# Side-chain swaps in a nanobody against a Hymenobacter histidine phosphatase family protein

The starting design was a 113-residue nanobody, modelled against a mostly helical patch on a histidine phosphatase family protein from Hymenobacter. All structures and binding outcomes described here were computed rather than measured. Residues are numbered sequentially along each chain, not by an antibody scheme.

Target sequence: MRHAEKGTEPANDPPLTPAGEQRALALRAKLKSKPVAAIFTTDTRRTRATVAPLAAALKLTPQVYNPRQLTELATQIKQTYAGKTVVVVGHSNTILETAEALGATRPVPTIGDAEFNYLLEVKVPAQGASTAKATRYGAGQK

Starting nanobody: QVQLQESGGGLVQAGGSLRLSCAASGNISSFLFVGWYRQAPGKEREFVAAIYVDGDTDYADSVKGRFTISRDNAKNTVYLQMNSLKPEDTAVYYCASITRGYWGQGTQVTVSS

Predicted starting complex, target first:
Amino acid sequence: MRHAEKGTEPANDPPLTPAGEQRALALRAKLKSKPVAAIFTTDTRRTRATVAPLAAALKLTPQVYNPRQLTELATQIKQTYAGKTVVVVGHSNTILETAEALGATRPVPTIGDAEFNYLLEVKVPAQGASTAKATRYGAGQK
Amino acid sequence: QVQLQESGGGLVQAGGSLRLSCAASGNISSFLFVGWYRQAPGKEREFVAAIYVDGDTDYADSVKGRFTISRDNAKNTVYLQMNSLKPEDTAVYYCASITRGYWGQGTQVTVSS
Repeated sequence: MRHAEKGTEPANDPPLTPAGEQRALALRAKLKSKPVAAIFTTDTRRTRATVAPLAAALKLTPQVYNPRQLTELATQIKQTYAGKTVVVVGHSNTILETAEALGATRPVPTIGDAEFNYLLEVKVPAQGASTAKATRYGAGQK
Repeated sequence: QVQLQESGGGLVQAGGSLRLSCAASGNISSFLFVGWYRQAPGKEREFVAAIYVDGDTDYADSVKGRFTISRDNAKNTVYLQMNSLKPEDTAVYYCASITRGYWGQGTQVTVSS
């Protein structure tokens, strides 16, 4: 998924808004009972904040990845976390590309700047093609 | 503008107790997620405990059963009760709402063996 709703200041690394905080709690509620083995985040306030409640519930320390090196992230997931479930938080311009780096066809063509409620489920089988499915979580968008 | 200020740190012998307080300059009930984090010298900051607006809590495995987080909205304060302290608990403890980007200045806890 991408990070939750963000503010405007500071422009280069804004924190979450109150709506974004509610979305982070919705993510925790949705995933805290799942067998998540790892959480991956980029190094921004908004991405780290989006997964912070989930990470607390799962007792995991999120791992920082480089959003410009998605092939390397995909390789790490496939090699180290085979047979496991991981959570990846990224950005509107990277999460579809992350699904593609895992070998899936993107389930939607784009993610709009005002759309924060996509959750992409990517299945990476031992053999055969990966698949990706888009779902929604938390509060809707207008 | 909201500020978070920790207090209650100090030097304590192993097996002892301390209660940390986190006072907010604004309305702490407006934060949906408030937590305690700690950083020992030369180590990364780590999660300790969190309390949510609905009263739910999460704890790191290293402190579960020994530490209790609570919130008093009337006093605008979040507490961390730390019992059965170990030398491994020595760190600077930070109160934060990291979903909103607010951090306290930190309070030192030192547990002697």

In CDR1, the binder's Leu32 and Phe33 hydrogen-bonded through their backbones to the target's Glu21, which CDR3's Thr99 and Arg100 also touched. In CDR2, Tyr52 lay against the target's Leu25 and Arg28, while Asp56 and Asp58 faced the basic pair Arg28 and Lys32. From the framework, Phe47 rested on the target's Ala56, and Asp61 formed a salt bridge with its Lys59, near the binder's similarly charged Lys64. Each round applied swaps to the best design so far, called the baseline.

## Round 1: D56E and I98L

The binder's Asp56 formed salt bridges with the target's Arg28 and Lys32, while Ile98 in CDR3 grazed Ala49 and Ala52. Given D56E and I98L, the model expected essentially unaltered binding, and the baseline stood. Glu56 kept the salt bridges and Leu98 settled against Ala52. Both swaps preserved side-chain character, which probably explains the tolerance.

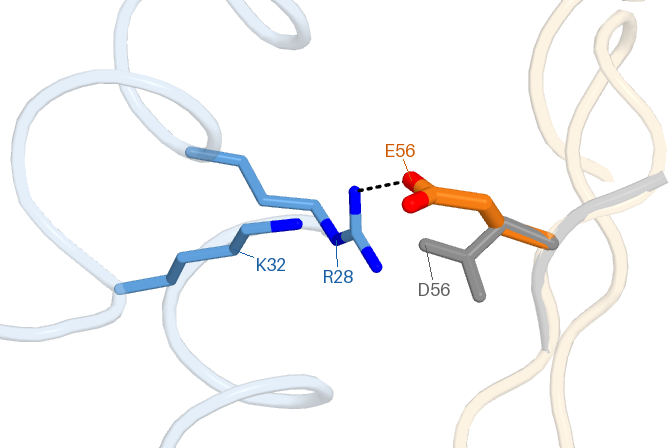
D56E beside the target's Arg28 and Lys32, with the old side chain gray, the new one orange and target residues blue. Dashes in these pictures mark polar contacts in a single prediction; the discussion ignores those that don't recur across predictions.

## Round 2: T57I and Y59N

In CDR2, Thr57 brushed the target's Arg28, and the backbone of Tyr59 hydrogen-bonded to the target's Lys59. Checked in silico, T57I with Y59N looked like a wash and was not retained. Ile57 made no steady contact, and Asn59 preserved the backbone bond, which apparently did not require an aromatic ring.

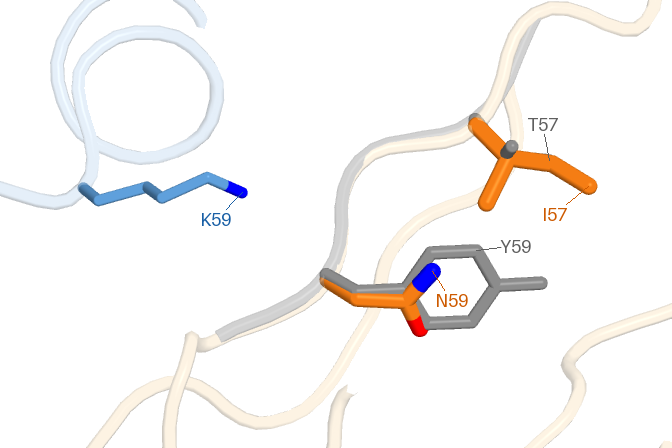
Y59N and T57I with the target's Lys59.

## Round 3: Y52F and Y59E

The binder's Tyr52 packed against the target's Leu25 and Arg28 and hydrogen-bonded to the latter, while Tyr59 made its backbone bond to Lys59. Y52F with Y59E likely made the nanobody a looser binder than the baseline, which remained. No reliable pose emerged, so the removal of a hydroxyl could not be separated from the addition of a negative charge.

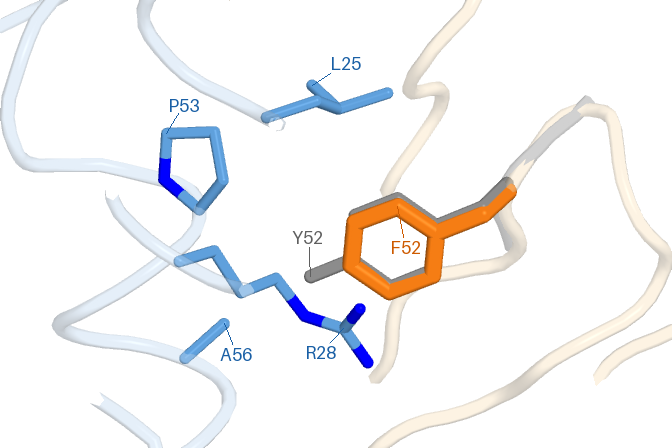
Y52F with the target's Leu25, Arg28, Pro53 and Ala56.

## Round 4: L32I

The binder's Leu32 lay against the target's Glu21, Gln22 and Leu25, with a backbone hydrogen bond to Glu21. Introducing L32I lowered the predicted affinity, and leucine stayed. Ile32 touched the same residues, but the binder's positions 32 and 33 both lost their backbone bonds to Glu21. Isoleucine branches next to the main chain and may have displaced the loop.

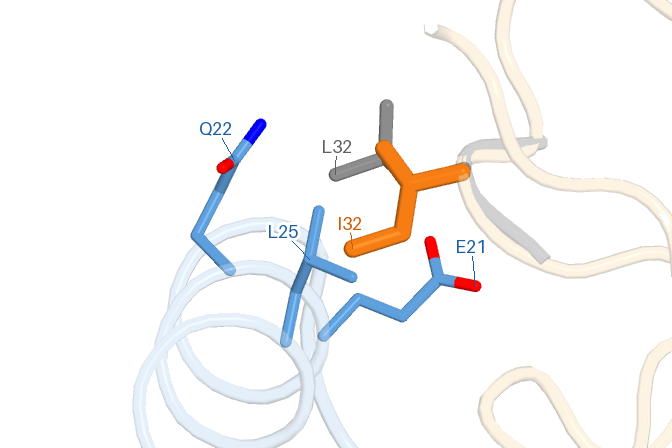
L32I with the target's Glu21, Gln22 and Leu25.

## Round 5: F33L

The binder's Phe33 rested on the target's Pro53 and made a backbone bond to Glu21. The F33L variant was expected to bind about as well as the baseline and was not adopted. Leu33 only skimmed those residues, but the binder's Ser97 gained a hydrogen bond to Glu21, which may have compensated.

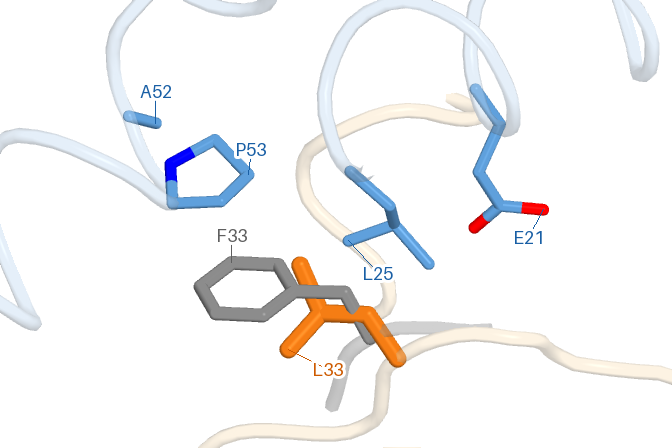
F33L with the target's Glu21, Leu25, Ala52 and Pro53.

## Round 6: Y52V

This swap put a small aliphatic side chain in place of Tyr52, which leaned on the target's Leu25 and hydrogen-bonded to Arg28. Given Y52V, the model expected improved binding, and the variant became the baseline. Val52 still packed against Leu25 and Arg28, without the hydrogen bond. A compact hydrophobic group perhaps fitted beside this helix more easily than a ring.

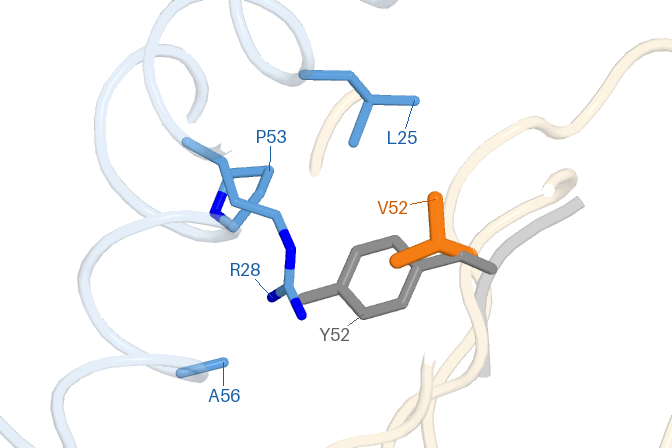
Y52V with the target's Leu25, Arg28, Pro53 and Ala56.

## Round 7: F31S and R100Y

In CDR1, Phe31 grazed the target's Glu21. The binder's Arg100 now hydrogen-bonded to the backbone of Leu16 and lay along Thr17, Pro18 and Glu21. Computationally, F31S with R100Y looked like a major downgrade and was discarded. Neither new residue held a steady contact, and the binder's Thr99 left Pro53 as Ile98 moved onto it. Losing the well-connected arginine was the likelier cause, although it was not isolated.

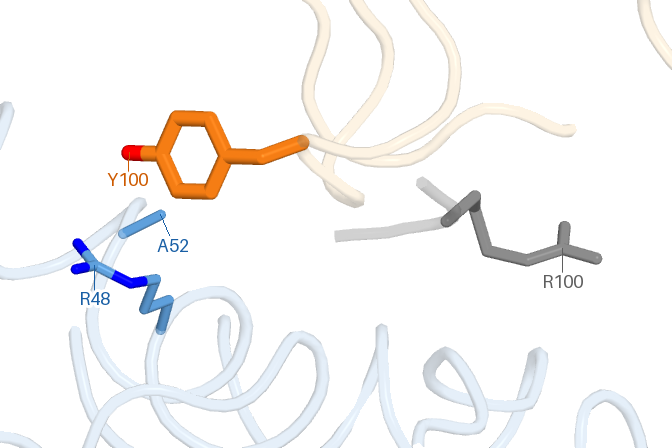
R100Y with the target's Arg48 and Ala52, the old binder superimposed on the new pose.

## Round 8: D56Y

The binder's Asp56 paired with the target's Arg28 and Lys32. D56Y likely made the nanobody a far looser binder, so the baseline was unchanged. The variant could not be placed on the target with confidence. A bulky, neutral ring cannot form salt bridges, and this basic patch probably needed an acid opposite it.

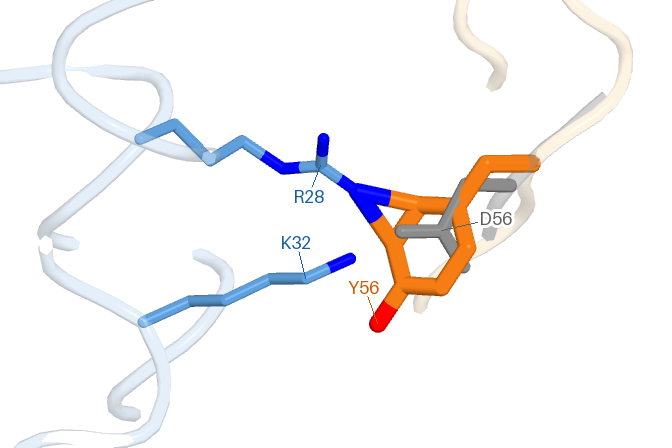
D56Y with the target's Arg28 and Lys32.

## Round 9: L32F and I98D

The binder's Leu32 contacted the target's Glu21, Gln22 and Leu25, and Ile98 now packed against Ala52. Introducing L32F and I98D sharply lowered the predicted affinity, and both were dropped. No dependable pose was found. The ring may have crowded the helix, or the acid may have been ill suited to a nonpolar contact.

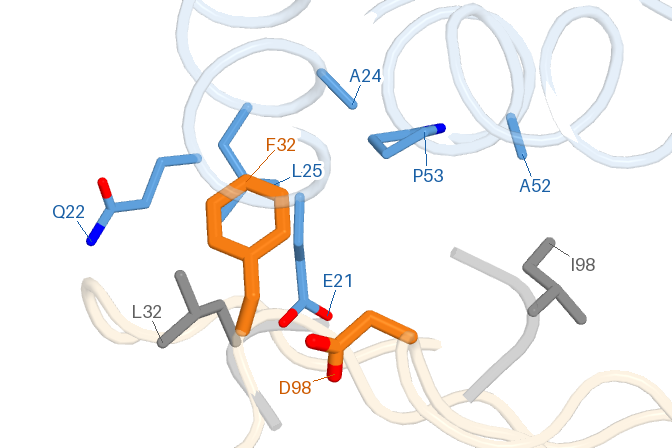
L32F and I98D overlaid on the earlier design's pose, with the target's Glu21, Gln22, Leu25 and Ala52.

## Round 10: L32V and D58N

The binder's Leu32 sat against the target's Glu21, Gln22 and Leu25, while Asp58 formed a salt bridge with Arg28 and touched Ala56 and Ala57. The L32V and D58N variant was expected to bind less tightly than the baseline and was set aside. Val32 lost Gln22 and, like isoleucine, cost CDR1 its backbone bonds to Glu21. Asn58 left Ala57 and offered Arg28 only a neutral hydrogen bond. Either swap could have been responsible.

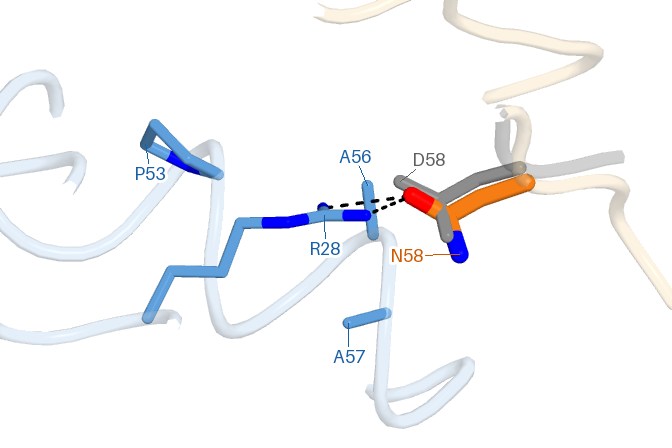
D58N with the target's Arg28, Pro53, Ala56 and Ala57.

## Round 11: F33Y and D56E

The binder's Phe33 packed against the target's Leu25 and Pro53, its backbone bonded to Glu21, and Asp56 bridged Arg28 and Lys32. Given F33Y and D56E, the model expected improved binding, and both entered the baseline. Tyr33 and Glu56 reproduced the old contacts, leaving the gain unexplained. D56E had appeared in the neutral pair of round 1, which hinted at the tyrosine without establishing its role.

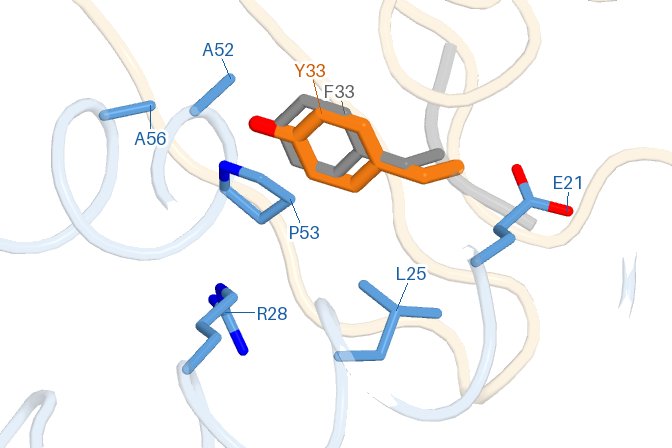
F33Y with the target's Glu21, Leu25 and Pro53.

## Round 12: F31L and D54N

The binder's Phe31 only brushed the target's Glu21, and Asp54 in CDR2 had no steady partner. Checked in silico, F31L with D54N looked like an upgrade and was carried forward. Leu31 and Asn54 remained just as peripheral, so the contacts did not account for the result. An indirect effect on loop shape or overall charge was possible.

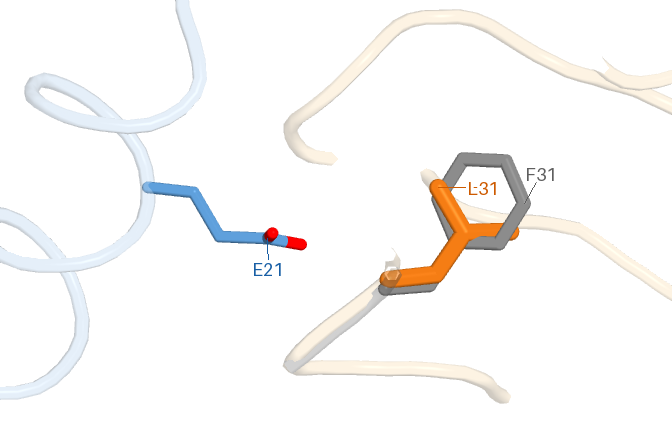
F31L with the target's Glu21.

## Round 13: R100K and G101N

The binder's Arg100 hydrogen-bonded to the target's Leu16 backbone and lay along Thr17, Pro18 and Glu21, while Gly101 grazed Pro15. R100K with G101N likely made the nanobody a much looser binder, and the baseline held. Lys100 formed a salt bridge with Glu21 but abandoned the loop and Pro18, Asn101 had no steady contact, and CDR1 lost its backbone bonds to Glu21. Positive charge alone seemed a poor substitute for arginine's flat guanidinium group, though replacing the flexible glycine may also have mattered.

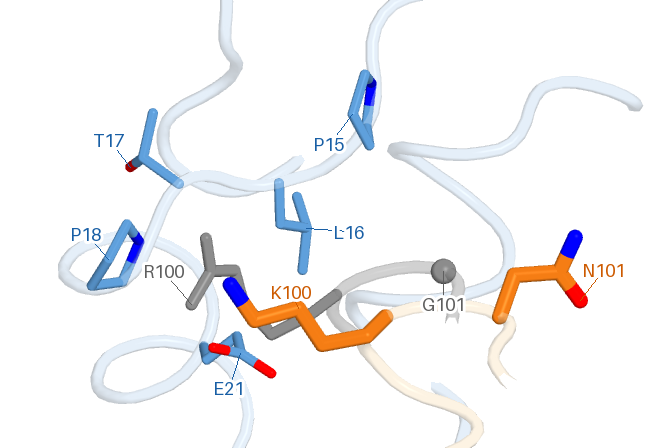
R100K and G101N with the target's Pro15, Leu16, Thr17, Pro18 and Glu21.

## Round 14: V34L

Val34 in CDR1 had no steady contact with the target. Introducing V34L left the predicted affinity about the same, and valine was kept. Leu34 was equally uninvolved, as might be expected of a conservative swap off the interface.

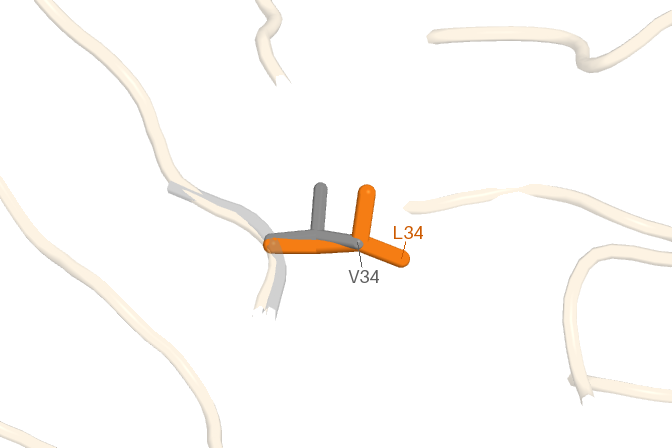
V34L, with no target residue near enough to be drawn.

## Round 15: D58E and T99V

The binder's Asp58 paired with the target's Arg28 and touched Ala56 and Ala57. Thr99 shared a backbone-to-backbone bond with Leu16, hydrogen-bonded to Glu21 and packed against Glu21 and Pro53. The D58E and T99V variant was expected to bind less tightly than the baseline and was not kept. Glu58 retained the salt bridge but left Ala56. Val99 kept the backbone bond and packing but, lacking a hydroxyl, lost the bond to Glu21. Either loss might explain the decline.

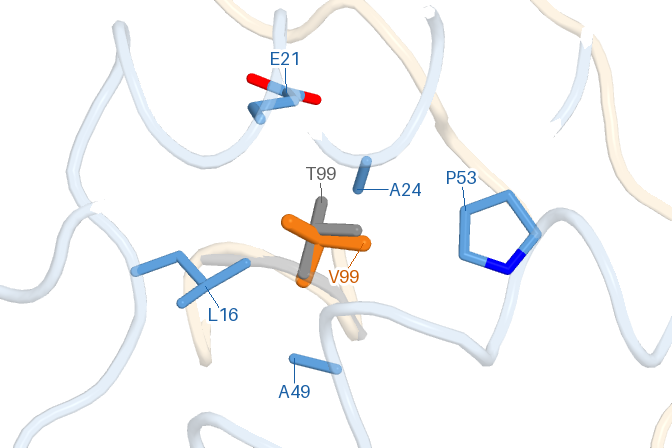
T99V with the target's Leu16, Glu21 and Pro53.

## Round 16: T99S and R100K

The binder's Thr99 and Arg100 both bonded to the target's Leu16 backbone, and between them covered Thr17, Pro18, Glu21 and Pro53. Given T99S and R100K, the model expected greatly diminished binding, and the baseline stayed. Ser99 held only Glu21, Lys100 merely grazed the target's Arg45, and the binder's Ile98 shifted from Ala52 to Glu21 and Pro53. CDR3 had apparently lost its anchorage on the target loop.

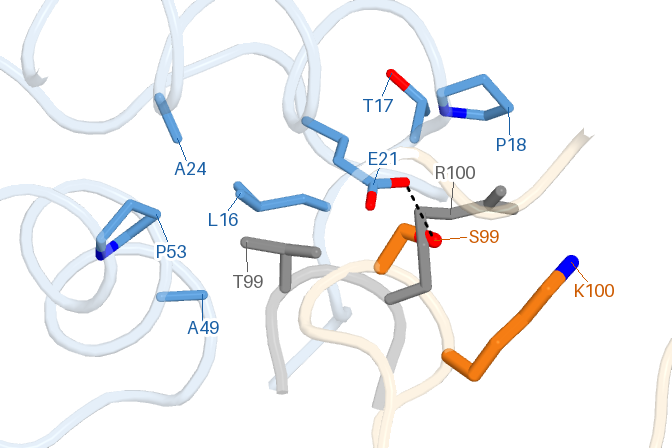
T99S and R100K with the target's Leu16, Thr17, Pro18, Glu21 and Pro53.

## Round 17: Y33F and D58E

The binder's Tyr33 packed against the target's Leu25 and Pro53 and bonded to Glu21, while Asp58 met Arg28, Ala56 and Ala57. Computationally, Y33F with D58E looked like a downgrade and was rejected. All these contacts survived, so they offered no explanation. The result was compatible with a preference for tyrosine at 33, for the shorter acid at 58, or for both.

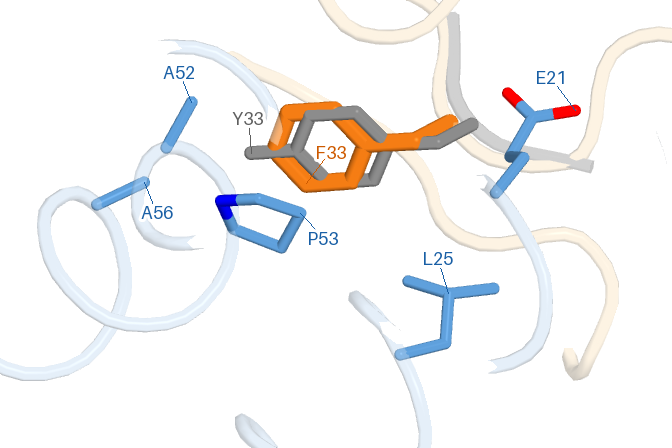
Y33F with the target's Glu21, Leu25 and Pro53.

## Round 18: L32G and G101K

The binder's Leu32 packed against the target's Glu21, Gln22 and Leu25, and Gly101 lay lightly on Pro15. L32G with G101K likely made the nanobody a far looser binder, leaving the baseline in place. Gly32 kept its backbone bond to Glu21 but lost all packing, and the binder's Tyr33 lost its own backbone bond. Lys101 reached Pro15 but also pressed against the target's Arg45. Lost packing and repulsion between like charges may both have contributed.

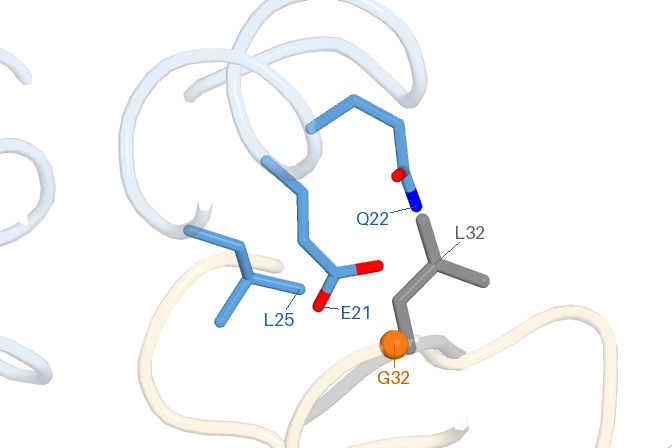
L32G with the target's Glu21, Gln22 and Leu25.

## The final design

The best design was the baseline set in round 12, carrying F31L, F33Y, Y52V, D54N and D56E. It had a confidently modelled interface and was predicted to bind far better than the starting nanobody.

Final nanobody: QVQLQESGGGLVQAGGSLRLSCAASGNISSLLYVGWYRQAPGKEREFVAAIVVNGETDYADSVKGRFTISRDNAKNTVYLQMNSLKPEDTAVYYCASITRGYWGQGTQVTVSS

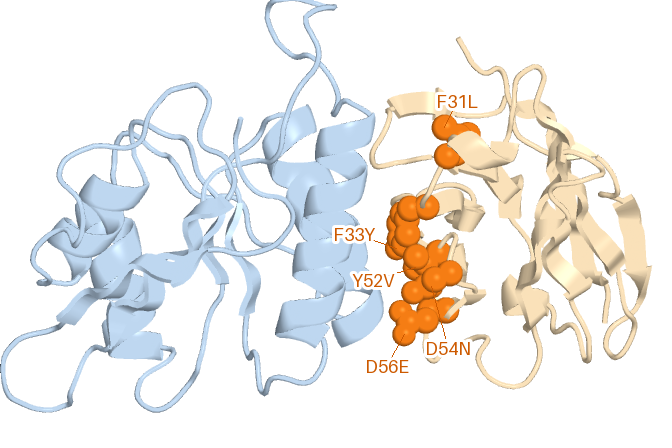
The final complex, with the target pale blue, the binder pale orange and side chains that differ from the start as orange spheres.

## What the target wanted from a binder

The predictions favored a binder that surrounded the target's Glu21, covered Leu25 and Pro53 with nonpolar groups, and met Arg28 and Lys32 with acids. In CDR1, this meant leucine at 32, with its backbone free to reach Glu21, and tyrosine at 33, although that preference was never isolated. In CDR2, it meant a compact valine at 52, an acid at 56 and probably aspartate at 58. In CDR3, it meant an aliphatic residue at 98, followed by Thr99 and Arg100, which held the target's Leu16 backbone. Leu31 and Asn54 were favored together for reasons the contacts did not reveal, while positions 34, 57 and 59 tolerated some change.

The clearest things to avoid were isoleucine at 32 and a neutral ring at 56. Evidence from paired swaps also argued against other replacements at 32, an acid at 98, and any of the tested changes to Asp58, Thr99 or Gly101, especially a positive charge near the target's Arg45. Every variant lacking Arg100 was predicted to bind far less well, even when lysine preserved the charge.